# Tuning a minibinder against an S26 family signal peptidase

The target is an S26 family signal peptidase from Actinomycetes.

Target sequence: MIRLLGDLLRRRLLLVTVEGTSMTPTYSPGDRLLVRRVAFETLRRGDAVVLRSPGPEFPGEPRYLVKRAAALPGDPVPAGVPAPDPVVPDGRLAVLGDNTGGSADSRHMGLLSSAAVVGVVLRRMT

Starting binder: MSLEEIARLYLKALIDSGVNKDYVLKFRRFFDKILSGDDDDDDDDDAEFFKSLVGVDDDIKVQ

Computed backbone of the complex, before any changes:
Amino acid sequence: MIRLLGDLLRRRLLLVTVEGTSMTPTYSPGDRLLVRRVAFETLRRGDAVVLRSPGPEFPGEPRYLVKRAAALPGDPVPAGVPAPDPVVPDGRLAVLGDNTGGSADSRHMGLLSSAAVVGVVLRRMT
Amino acid sequence: MSLEEIARLYLKALIDSGVNKDYVLKFRRFFDKILSGDDDDDDDDDAEFFKSLVGVDDDIKVQ
């Protein structure tokens, strides 16, 4: 019982390290974040989320991103985000970095697939 | 099952099994912050406790 519950708990959590500046001033390079693995349907607008990067085309491209979930299905597509429809469709989200001048996000990549979502940041850890 | 339900069941199992009280208190403190959503605490031991809870993690880097 204890071992089974411990294993279930461990499967729900990740520890990640911030390398980029796209979430400053909220998160800075070197910060460690506790991440809860979640189904997309549990996300709320404004969550900080970890996502798989859309297909790395070149060596050295990041595999994972941390961004703010700025718009979810049914929300208006945020200003500056290219999209074919003014409302975010099912299975998509718009993400923005908190660093308004220094983030490559949905303003550059468009709407991302809900399948890219890994989890939601629960807290910064020291 | 939600993370919160698993954490509460695990805490109960730890208490019932008679494991070290210091470990139980550290676990409870760690997960109370997660359950409450409080992020203002200056708790320096959380990352070390997390590593002890899960064993060893590979560093996952995010940009």

Every structure and outcome here is a computed prediction, untested by experiment.

## 1. I60P

I60P, in the binder's C-terminal tail, leaves the ranking about the same. Isoleucine rests against the target's V16 and Y64, while proline meets L14 and Y64 and keeps the backbone hydrogen bond to target T17. Nearby, binder D59 picks up target L15 and T17, and binder V62 loses target V50. The exchange looks roughly even, and the starting design remains the parent.

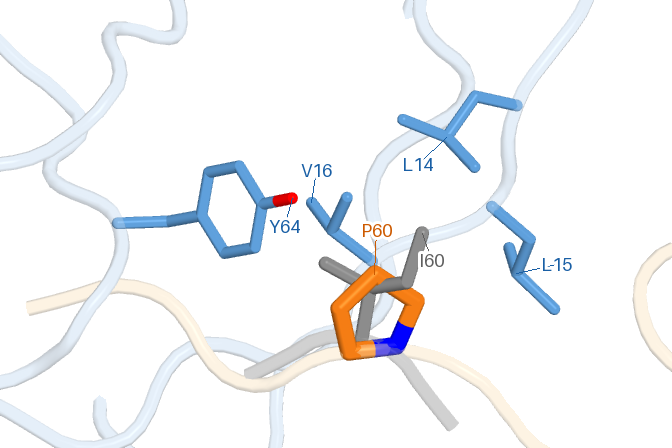
I60P, with the old side chain in gray, the new one in orange, and target L14, L15, V16 and Y64 in blue. Only one of the repeated predictions is pictured each time, with dashes for its possible hydrogen bonds; a bond that most other predictions lack is treated as absent in the text.

## 2. I6V

Shortening a first-helix side chain with I6V makes little difference to the rank. Valine holds on to the target's L8 and L9 but no longer reaches R12, which suggests that this extra reach adds little. The parent keeps I6.

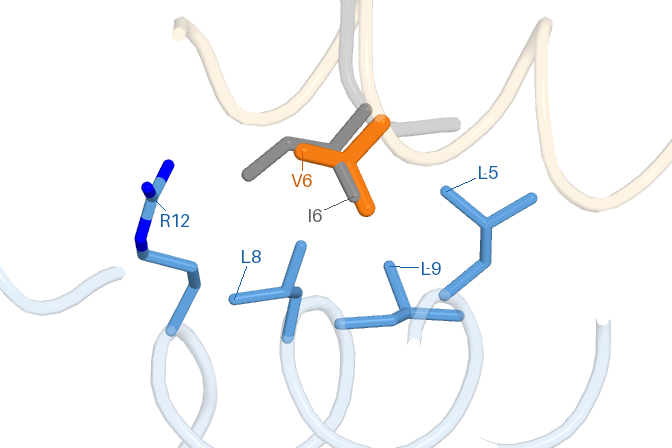
I6V beside target L5, L8, L9 and R12.

## 3. L3E/F30M

The L3E/F30M candidate ranks lower and is dropped. In the parent, first-helix L3 lies against target R12, L13 and R36, while second-helix F30 covers target L34 and M125. The mutant cannot be placed reliably on the target, so its contacts are unknown. Charging a leucine site or removing an aromatic ring could each disrupt nonpolar packing, but their effects cannot be separated here.

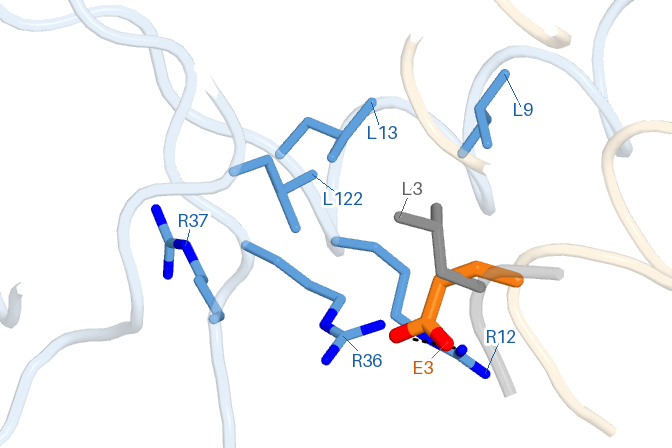
L3E with target L9, R12, L13, R36, R37 and L122.

## 4. E4L

With E4L in the first helix, the candidate ranks about level with the parent. Glutamate forms a salt bridge with target R36, whereas leucine finds no lasting partner. The bridge seems dispensable in this setting, as charge pairs exposed to water often are. E4 stays.

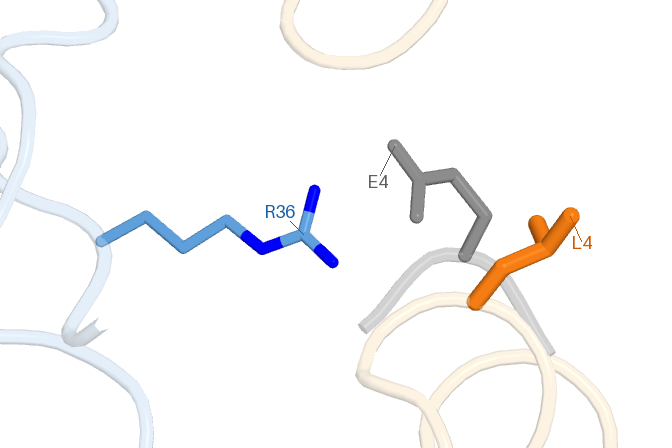
E4L and the target's R36.

## 5. E4L/L9A/L53F

Combining E4L/L9A/L53F again leaves the rank essentially unchanged. The bridge to target R36 disappears, but alanine at binder position 9 still reaches target L5. In the third helix, F53 keeps leucine's contact with target L9 and its backbone hydrogen bond to R10, and also leans against that arginine. Small gains and losses may cancel, and none of these mutations is kept.

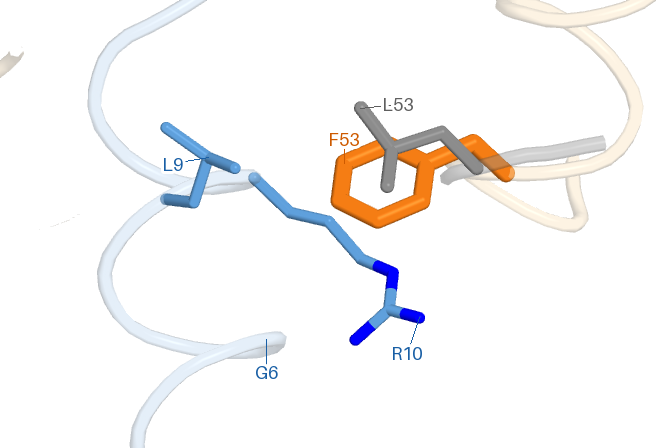
L53F near target G6, L9 and R10.

## 6. D38Q/V54T

D38Q/V54T ranks higher and becomes the parent. In the loop after the binder's second helix, D38 only grazes target R123, while Q38 makes a backbone hydrogen bond with it. In the third helix, V54 rests against target R10, and the similarly sized T54 forms a backbone hydrogen bond there as binder L53 loses its own.

Packing shifts too, with new contacts to target R10, L14 and L15 and fewer between the second helix and target L9 and L13. Polar residues may suit these arginine surroundings, though neither mutation can take sole credit.

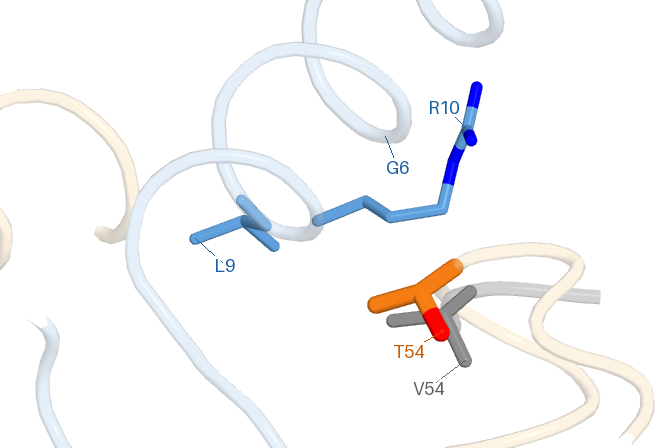
V54T alongside target G6, L9 and R10.

## 7. A7V

A7V, in the first helix, ranks higher and is carried forward. Alanine has no consistent contact with the target, while valine just brushes its L9. Elsewhere, binder I34 gains target L122. A little more nonpolar bulk may help seat the helices, although such light contacts explain the result only partly.

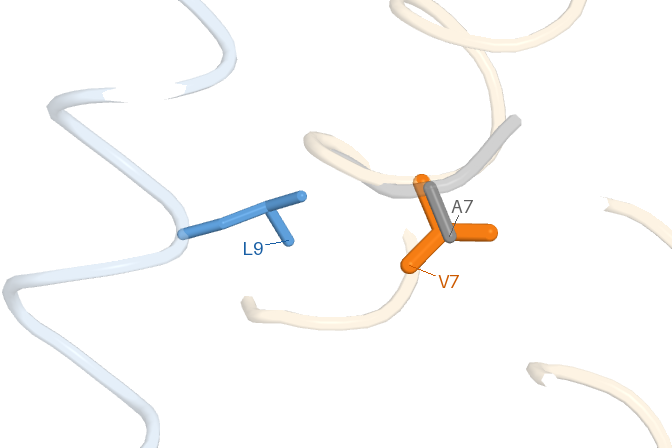
A7V next to the target's L9.

## 8. T54Y

With T54Y, the candidate ranks far lower. Tyrosine lies against target R10 and L13 but gives up threonine's backbone hydrogen bond to R10. Other contacts rearrange: some appear along the target's N-terminal helix, while binder L3, D46 and V56 lose target L13, M125 and R10, respectively. Since valine and threonine both fare better, the ring is probably too bulky for this third-helix site. T54 is retained.

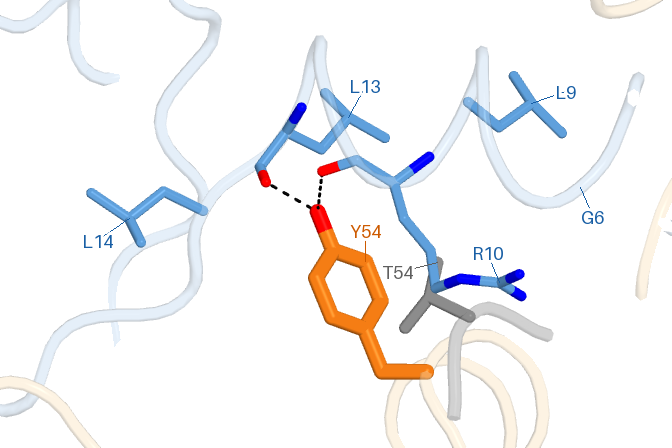
T54Y among target G6, L9, R10, L13 and L14.

## 9. V56D

Placing V56D just beyond the third helix yields a higher rank and a new parent. Both side chains sit against target R10, but aspartate brings a complementary charge, which may help even though no salt bridge appears there. Farther along the tail, binder K61 forms a salt bridge with target E19, while binder D59 and I60 lose contacts with target L15.

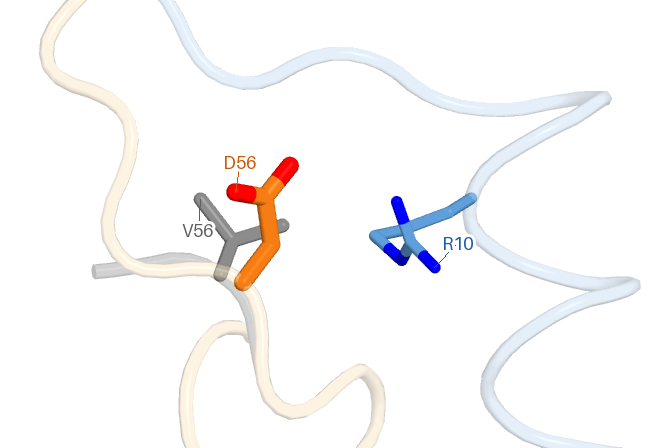
V56D beside the target's R10.

## 10. D40G/D59E/I60P

The triple mutation D40G/D59E/I60P ranks higher, and all three changes are kept. In the tail, E59 preserves aspartate's hydrogen bond to target T17, and its longer side chain also reaches L15 and V16 and forms a salt bridge with R32. Binder E48 pairs with that arginine as well. P60 gives up target V16 but retains L14, Y64 and the backbone bond to T17. In the binder's middle loop, G40 skims target R123, where D40 has no stable contact.

These gains apparently outweigh the losses, which include the bridge to target E19. E59 is a plausible contributor, given that I60P alone is neutral in the starting design, but it is not tested separately.

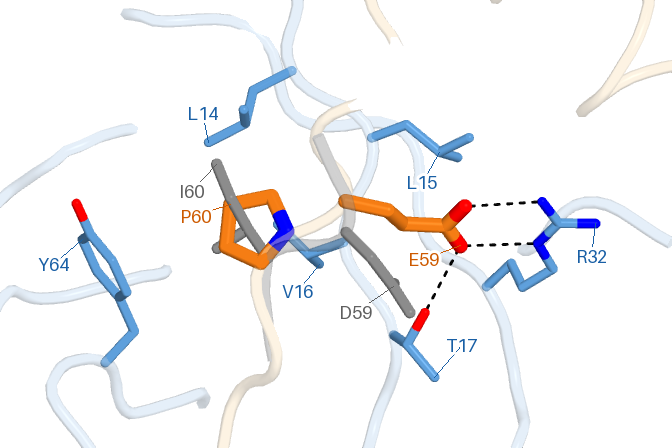
I60P and D59E with target L14, L15, V16, T17, R32 and Y64.

## 11. L11E/I34S/Q38V

L11E/I34S/Q38V ranks higher and takes over as parent. In the second helix, I34 lies against target L34 and R123, and the smaller serine trades that packing for a hydrogen bond to R123. Binder position 11 has no persistent contact before or after, and position 38 stays at the fringe of target R123.

Meanwhile, binder F30 gains target L34, binder F31 gains target L13, and binder D39 hydrogen-bonds to the backbone of target R124. Serine may give its neighbors room to settle, though the other mutations could contribute.

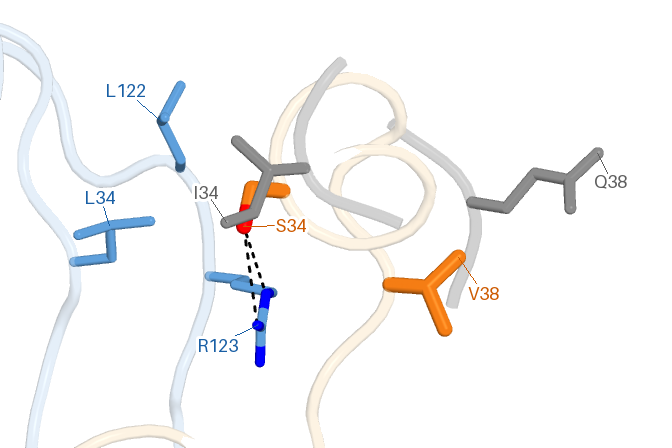
I34S and Q38V near target L34, L122 and R123.

## 12. E4S/F31W/L53Y

E4S/F31W/L53Y ranks far lower, so the parent stands. S4 loses the salt bridge to target R36, while W31 meets the same target L9 and L13 as phenylalanine. Where L53 only skirts target G6 and L9, Y53 presses against L9 and makes a backbone hydrogen bond to R10.

Around it, binder A47, T54 and D56 lose their packing with target L15, L9 and R10, respectively, hinting that tyrosine displaces the third helix. Bulk alone is an incomplete explanation, however: candidate 5 tolerates both F53 and the loss of the same bridge. The hydroxyl, the changed parent or the combination may matter.

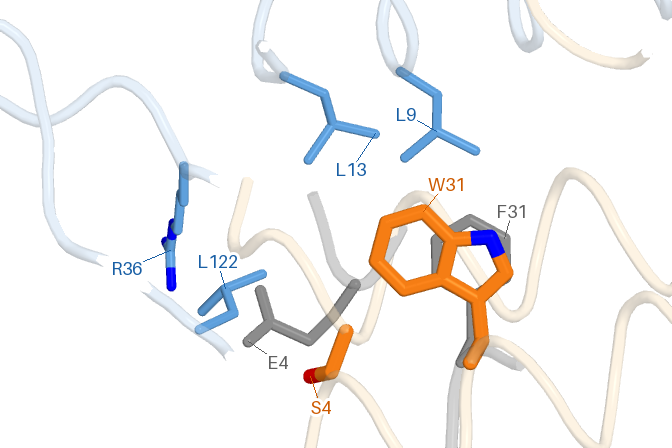
F31W and E4S with target L9, L13, R36 and L122.

## 13. F31W/L53I

Pairing F31W/L53I produces a near tie with the parent and is not adopted. W31 keeps the second helix against target L9 and L13, and I53, like leucine, makes only glancing contact with target G6 and L9. The third helix holds its contacts this time, which points toward Y53, S4 or their combination with W31 as the trouble in candidate 12.

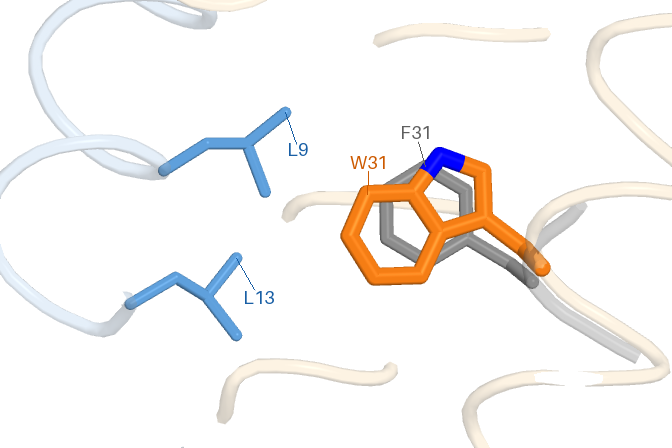
F31W against target L9 and L13.

## 14. S34I/D39E

The rank is lower with S34I/D39E, and both mutations are discarded. Isoleucine recovers its packing against target L34 and R123 at the cost of serine's hydrogen bond. In the middle loop, D39 holds target R124 through a salt bridge and a hydrogen bond to its backbone, while E39 keeps neither despite having the same charge.

Binder D42 finds new contacts with target R123 and T126, but binder F30, D44 and D46 each lose an interaction. Short polar side chains seem to fit this region better, though the blame cannot be divided.

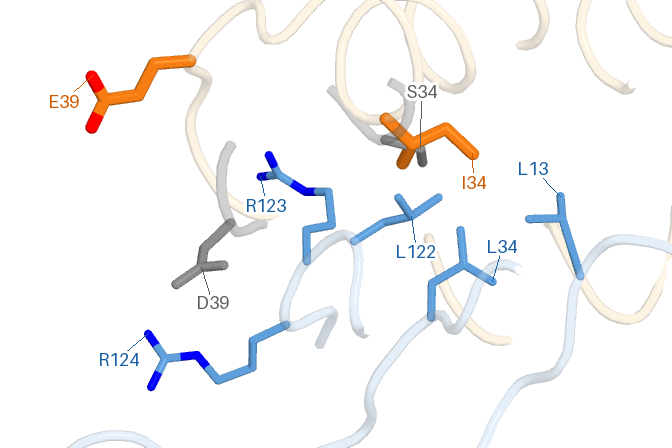
S34I and D39E amid target L13, L34, L122, R123 and R124.

## 15. F31W

On its own, F31W ranks about the same as the parent. The larger ring touches target L9 and L13 just as phenylalanine does, while the middle loop loses a salt bridge to target R124 and a backbone hydrogen bond to T126. Tryptophan alone therefore does not reproduce the fall of candidate 12. F31 remains.

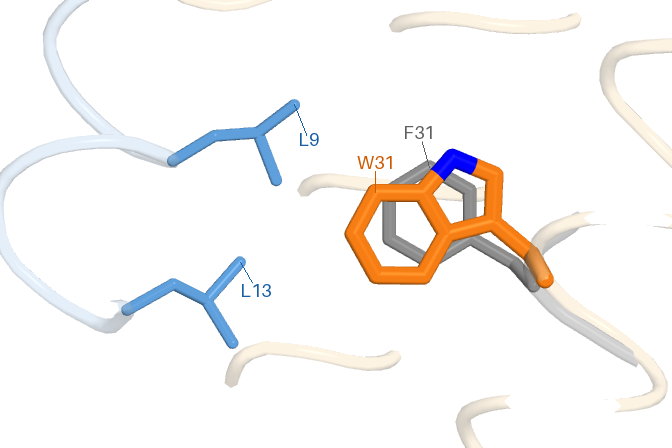
F31W with the target's L9 and L13.

## 16. D16A

D16A has no appreciable effect on the rank. Neither aspartate nor alanine at this first-helix position engages the target consistently, so the charge probably matters little to the interface. The parent is unchanged.

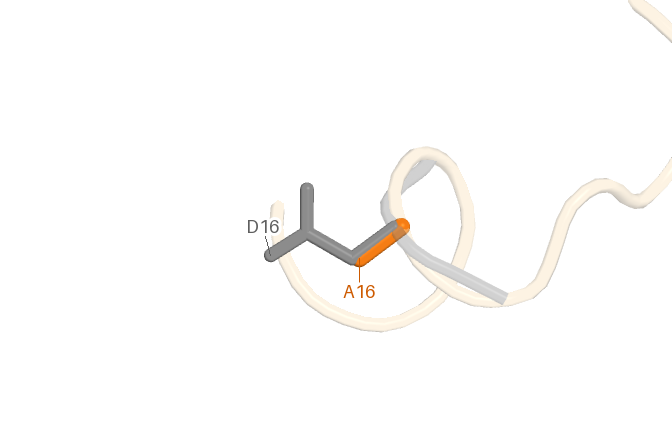
D16A, with no target residue close enough to be drawn.

## What the predictions favor

The best design is candidate 11, which ranks far higher than the start and has a confidently predicted interface. It carries A7V/L11E/I34S/D38V/D40G/V54T/V56D/D59E/I60P.

Final binder: MSLEEIVRLYEKALIDSGVNKDYVLKFRRFFDKSLSGVDGDDDDDDAEFFKSLTGDDDEPKVQ

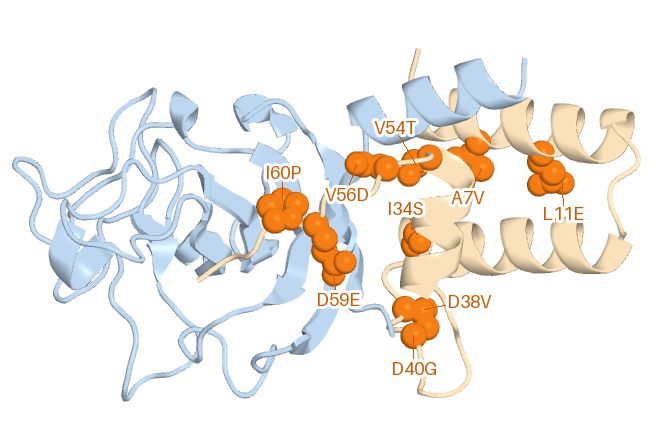
The final complex, with the target in pale blue, the binder in pale orange, and side chains that differ from the start as orange spheres.

The predictions favor a nonpolar core. Binder L3, I6 and Y10 cover the target's leucine-rich N-terminal stretch, with valine preferred over alanine at position 7. Binder F30, F31 and F50 together cover target L9, L13, L15, L34 and M125. In the tail, P60, V62 and Q63 pair with the target's backbone at T17, E19, Y64 and V66, and binder V62 adds nonpolar packing.

Around that core, the target's arginines appear to want acidic or small polar partners: binder T54 and D56 at target R10, binder E48 and E59 at target R32, and binder S34 and D39 at target R123 and R124. Several of these preferences rest on grouped mutations and are correspondingly less certain.

The clearest thing to avoid is tyrosine at binder position 54. The combinations L3E/F30M, S34I/D39E and especially E4S/F31W/L53Y are also disfavored, and a larger ring at position 31 brings no predicted gain. Overall, the predictions favor keeping the hydrophobic center intact and surrounding it with polar side chains of the length and charge that suit each arginine.